Tuning a helical minibinder against an anti-sigma factor antagonist

A binder for this anti-sigma factor antagonist must cover a surface of mixed chemistry, where hydrophobic side chains lie among polar and charged ones. Burying the former is generally favorable, while burying the latter costs water contacts that need replacing. All structures and binding changes here are computed, not measured in a laboratory.

Target sequence: MADNREAVGHGRLTVVRTETDDITVLGLDGEIDHQSVGGLTRALSPADTAAGRRVVVDLSQVTFMDSSGVNALIGAFHSTQTAQGWLRLVGARGAVLRTLQLVGLDTFVPFHPTLEDALAATDPDN

Starting binder, a 93-residue minibinder: SEREQAERLAELFRERIDEYLEVLEELEEEEEPDEEEVLAIASLIAEFLVYYYENRFGRAGSLRDAFRRAIRDREGQQRAIRSLKELLRRVRR

Backbone model:
């Protein structure tokens, strides 16, 4: 159950998916743009499992994000809400944090400094 | 749908123009701004402006590369920031 890891490279982005206690954790490393976002979108797909209802996206190793990344996260938020789950973001910093704040994602998706904080957080709607 | 998500992103853009102007002003005034941060923010705002005028999304990455190639120094960064500010103010009016 623990350490169920899957790594997928796509362009300048590596996506490591881990399943733990009905939470999907996506560890991202690199740049998220139109060339690379497909790996993130596939990892976020609701068709993968019911475990995709509660999702943590770890952005701590992400160095760039454009509108395709923002769009993927907005889509994931809505998908998790539809499934009565949640989406939480971890470790956004620098240009990525400024980008996400600029578009206002922080007003409706919880941001946490660490993965531990995101996993320990109480469910705001449940 | 992709169209529905693009429309929501565009709506968020229009609601936050004053914040975009504030961030650009901060980057313009900083002594040594992070070049990658400037490129990321400028290209994102430019992409929203293209969408606003032409209904196209999806070009921020290539805009970052174009800015990187065109901007060789601090003065170039500041000129690009001022141009984006002017365009945003026109949208705001």

The binder faces the target mainly with its first two helices. Each step mutates the binder and compares the result with the baseline, the best design so far.

The first step pairs I45W with G58S. Ile45, in helix 2, packs against target Leu102, and Gly58, in a loop, grazes target His34 and Ser67. Computationally, the double mutant binds less favorably than the baseline. It has no reliable placement on the target, so its contacts are unknown. Tryptophan may be too bulky, or the loop may need glycine's flexibility.

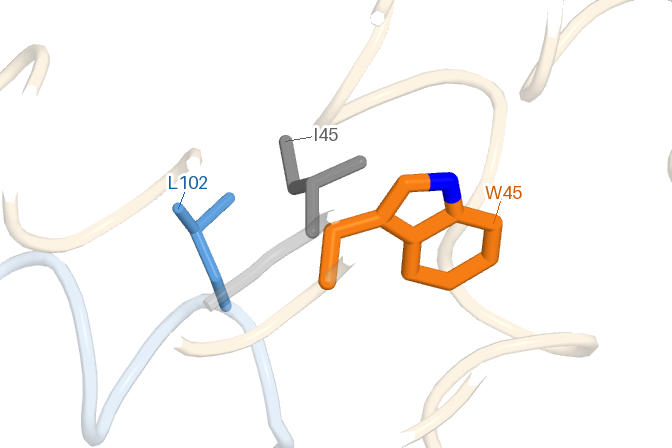
I45W beside target Leu102, with the old side chain gray, the new one orange and the target's residues blue. Throughout, dashed lines are the polar contacts of just the one model drawn; the description keeps to bonds found in a majority of the models.

Next come L12Y and E47N. Leu12, in helix 1, lightly touches target Ile74 and Val103, while Glu47, in helix 2, hydrogen-bonds to target Ser67. Together the mutations are predicted to disfavor binding. The variant's position is uncertain, and the harm could come from either the larger ring or the shorter polar side chain.

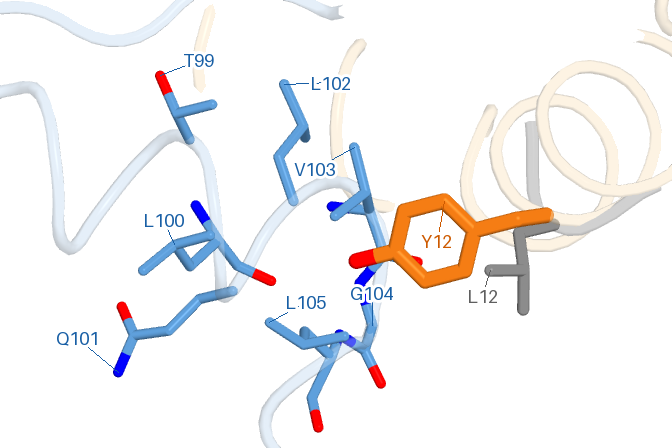
L12Y, laid onto the earlier pose, with target residues Thr99 to Leu105.

R64W replaces a helix 3 arginine that forms a salt bridge with target Glu31, rests on target Phe64 and lies near the like charge of target Arg12. The mutation is expected to weaken the complex. No dependable arrangement emerges, but the salt bridge may be worth more than relief from the repulsion.

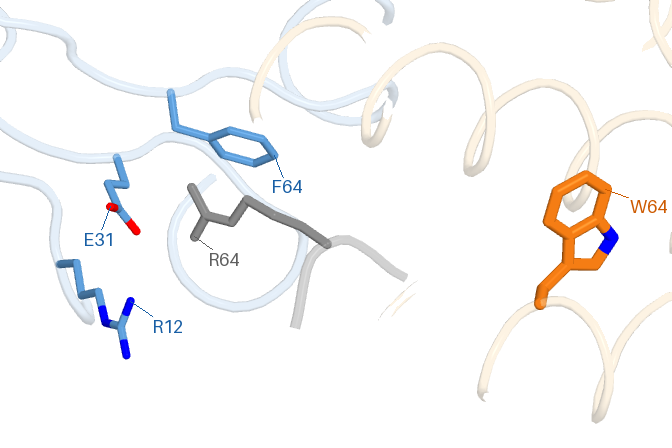
R64W, laid onto the earlier pose, with target Arg12, Glu31 and Phe64.

L9N alters a helix 1 leucine lying against target Val70 and Ile74. The variant is predicted to engage the target less strongly than the baseline. Its docking is unresolved, though a polar amide is plausibly a poor partner for these hydrocarbon side chains.

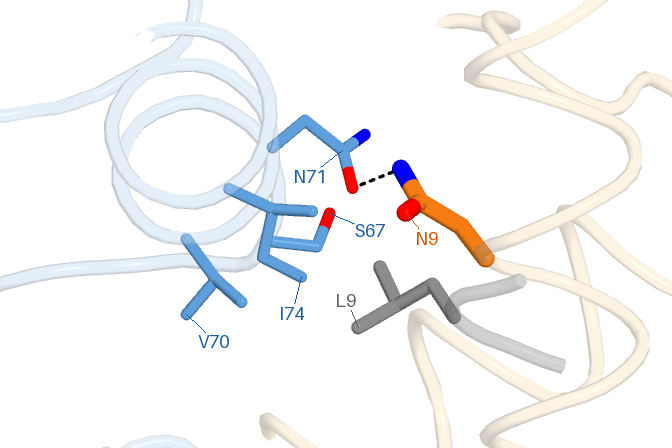
L9N with target Ser67, Val70, Asn71 and Ile74.

S43D changes a helix 2 serine that has no lasting contact with the target. It appears detrimental to predicted binding. The complex cannot be modelled with confidence; one possibility is that the added negative charge sits badly near target Phe64 and Asp66.

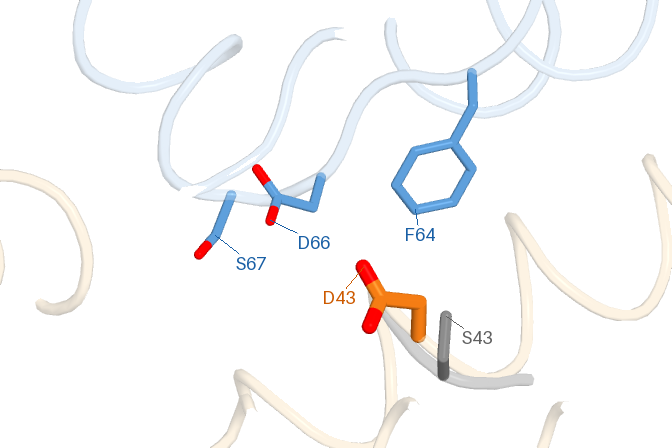
S43D, laid onto the earlier pose, with target Phe64, Asp66 and Ser67.

V23Y and A40W arrive together. Val23, in helix 1, contacts target Arg98 and Leu102, and Ala40, in helix 2, contacts target Phe64. The pair seems to hurt modelled binding, leaving the starting design as the baseline. The variant has no trustworthy fit. Either large ring could crowd the interface.

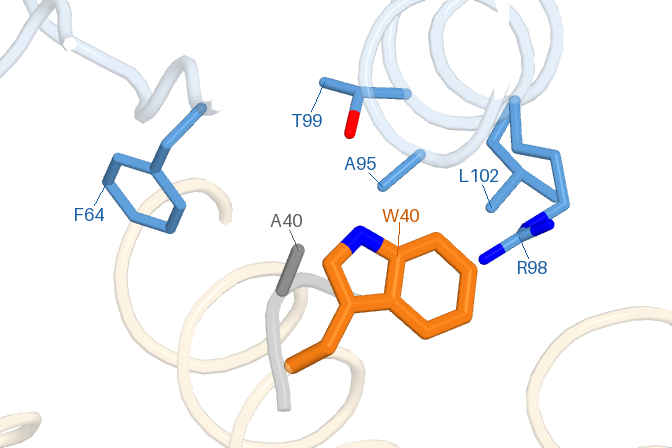
A40W with target Phe64, Ala95, Arg98, Thr99 and Leu102.

S43T returns to the serine that lacks a stable target contact. Computationally, this binder compares favorably with the baseline and replaces it. Threonine brushes target Phe64, although binder Glu47 now lies near the like charge of target Asp66. An extra methyl group, without aspartate's charge, may suit the edge of the aromatic ring.

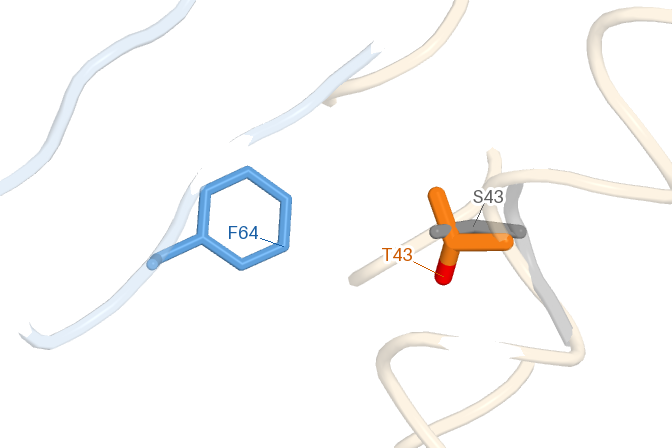
S43T beside target Phe64.

V23A shortens the valine, which in this baseline rests against target Leu102. The mutation is predicted to favor binding and is carried forward. Alanine only skims target Arg98 and Leu102, so added contact does not explain the gain. Its smaller size or stronger preference for helices might.

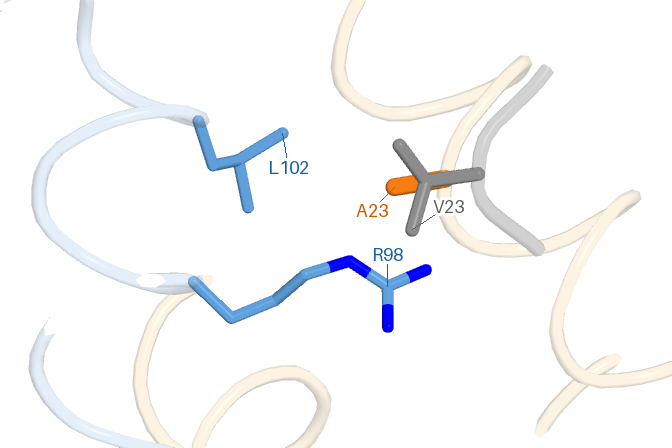
V23A with target Arg98 and Leu102.

Y20M replaces a helix 1 tyrosine that also leans on target Leu102. It is expected to strengthen the complex and joins the baseline. Methionine keeps that contact, and binder Leu12 and Phe13 now pack against target Val103. A flexible, unbranched side chain may let the helix settle closer than the rigid ring does.

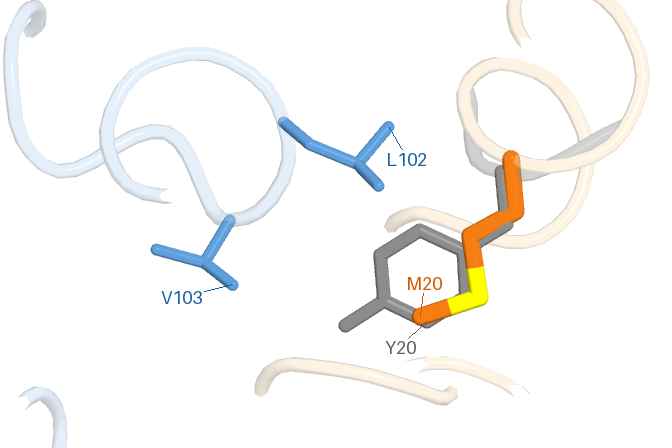
Y20M with target Leu102 and Val103.

L39F enlarges a helix 2 leucine that makes no consistent target contact. The variant is predicted to engage the target less strongly than the baseline and is set aside. The new ring does reach target Phe64, so the contacts leave the loss unexplained.

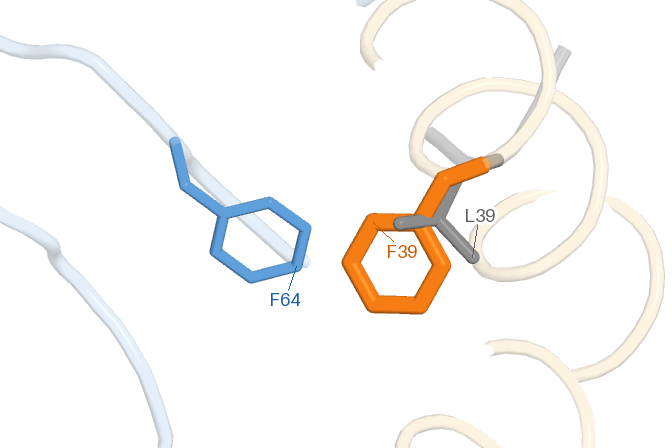
L39F beside target Phe64.

L12N puts an amide in place of the leucine now packed against target Val103. It appears highly detrimental to predicted binding. Asparagine holds no steady contact with the target, and a gained contact between binder Ala40 and target Phe64 does not compensate. The likely cause is the loss of hydrophobic packing at position 12.

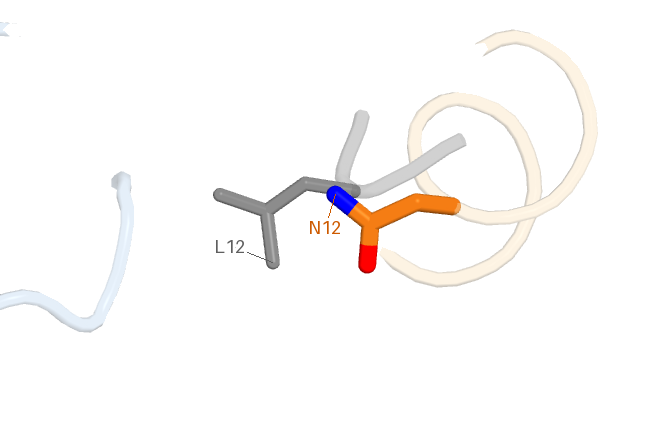
L12N, with the old binder laid onto the new pose and no target residue close enough to draw.

R16N and F48L are tried together. Arg16, in helix 1, hydrogen-bonds to the backbone of target Gln101 and Leu102 and lies across target Leu102, Val103 and Gly104. Phe48, in helix 2, has no persistent target contact in this baseline. The pair seems to help modelled binding, and both mutations are kept.

Asn16 packs against target Leu102 and Val103 and hydrogen-bonds to the backbone of the latter, while Leu48 grazes target Ser67 and Val103. Helix 1 also changes partners. Binder Gln5 gains target Gly75, Leu9 trades target Ser67 and Val70 for Ile74, and Leu12 trades target Val103 for Phe108. Smaller side chains may allow a better seating, but neither mutation can be credited alone.

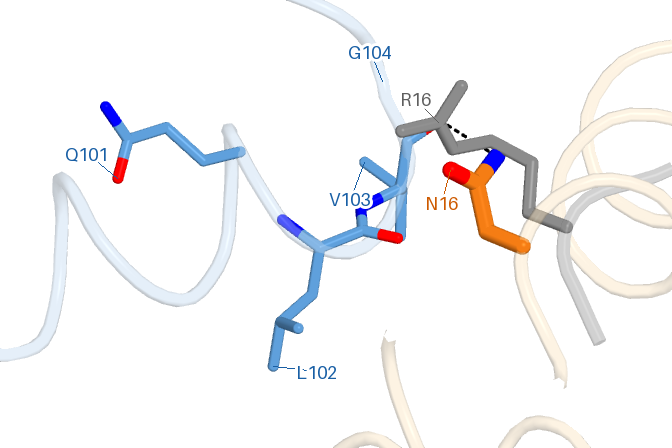
R16N with target Gln101, Leu102, Val103 and Gly104.

E47Q removes the charge from the glutamate, which packs against target Asp66 and Ser67 and hydrogen-bonds to the serine's side chain and backbone. Computationally, the variant binds comparably to the baseline, which stays as it is. Glutamine preserves these contacts and replaces the repulsion from Asp66 with a hydrogen bond. Reach and hydrogen bonding may matter more here than charge.

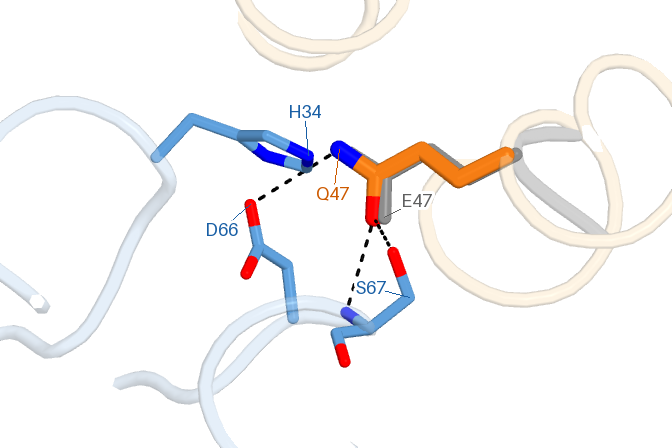
E47Q with target His34, Asp66 and Ser67.

L39F is now tried on the updated baseline, where Leu39 still lacks a regular target contact. The mutation is predicted to disfavor binding strongly. Phenylalanine again meets target Phe64. The contacts offer no explanation, though the ring might disturb the seating of helix 2.

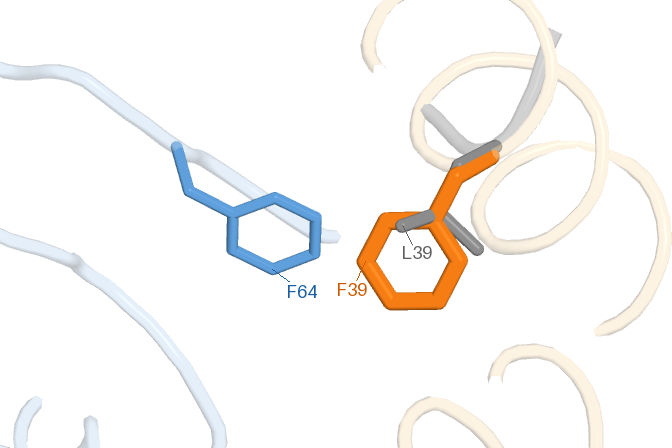
L39F on the updated baseline, beside target Phe64.

L27F is combined with E47Q. Leu27, in helix 1, has no sustained target contact, and Glu47 lies against target Asp66 and Ser67. The pair is expected to leave the complex about as stable as before and is not retained. Phe27 only brushes target Arg98, probably too lightly to matter, and Gln47 again hydrogen-bonds to both of its target neighbors.

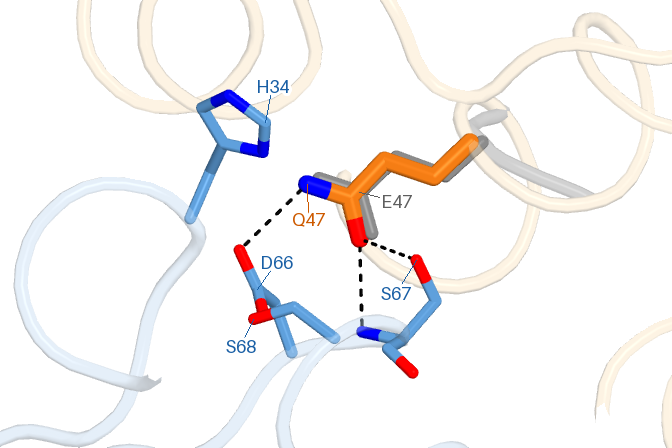
E47Q in the double mutant, with target His34, Asp66, Ser67 and Ser68.

I45V trims an isoleucine that no longer keeps a steady contact with the target. The variant is predicted to engage the target about as strongly as the baseline and is not adopted. Valine makes no steady contact either, which may be why losing a carbon matters so little.

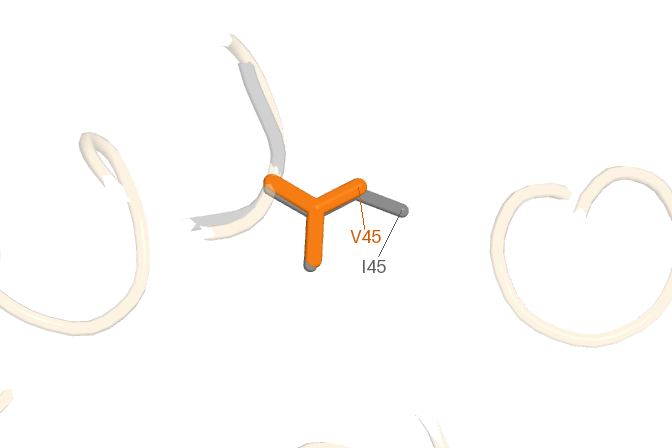
I45V, with no target residue close enough to draw.

The best design carries R16N, Y20M, V23A, S43T and F48L. Its predicted binding is far better than that of the starting design, and its interface is modelled with confidence.

Final sequence: SEREQAERLAELFRENIDEMLEALEELEEEEEPDEEEVLAIATLIAELLVYYYENRFGRAGSLRDAFRRAIRDREGQQRAIRSLKELLRRVRR

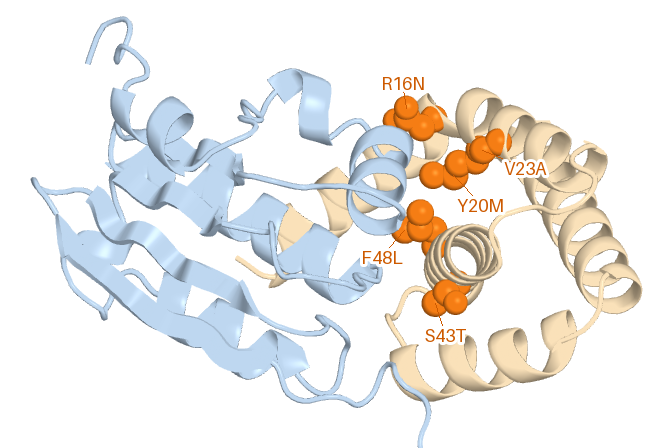
The final complex, with the target pale blue, the binder pale orange and the side chains that differ from the start as orange spheres.

Against this target, the predictions favor modest, mostly nonpolar side chains over the hydrophobic patches. Binder Met20, Ala23, Ile41 and Leu44 gather around target Leu102, with Asn16 bonding to the backbone of neighboring Val103. Binder Leu9 and Leu12 cover target Ile74, and Leu12 also meets target Phe108. Near target Phe64, the favored design has small, uncharged residues, Ala40 and Thr43.

Polar groups complete the predicted interface. Binder Glu26 and Glu37 pair with target Arg98, binder Arg64 pairs with target Glu31, and either glutamate or glutamine at binder position 47 bonds to target Ser67. The predictions argue against asparagine at binder positions 9 and 12, aspartate at 43, phenylalanine at 39 and tryptophan at 64. Large aromatics at 12, 23, 40 and 45 are also suspect, although each was tested only alongside another mutation.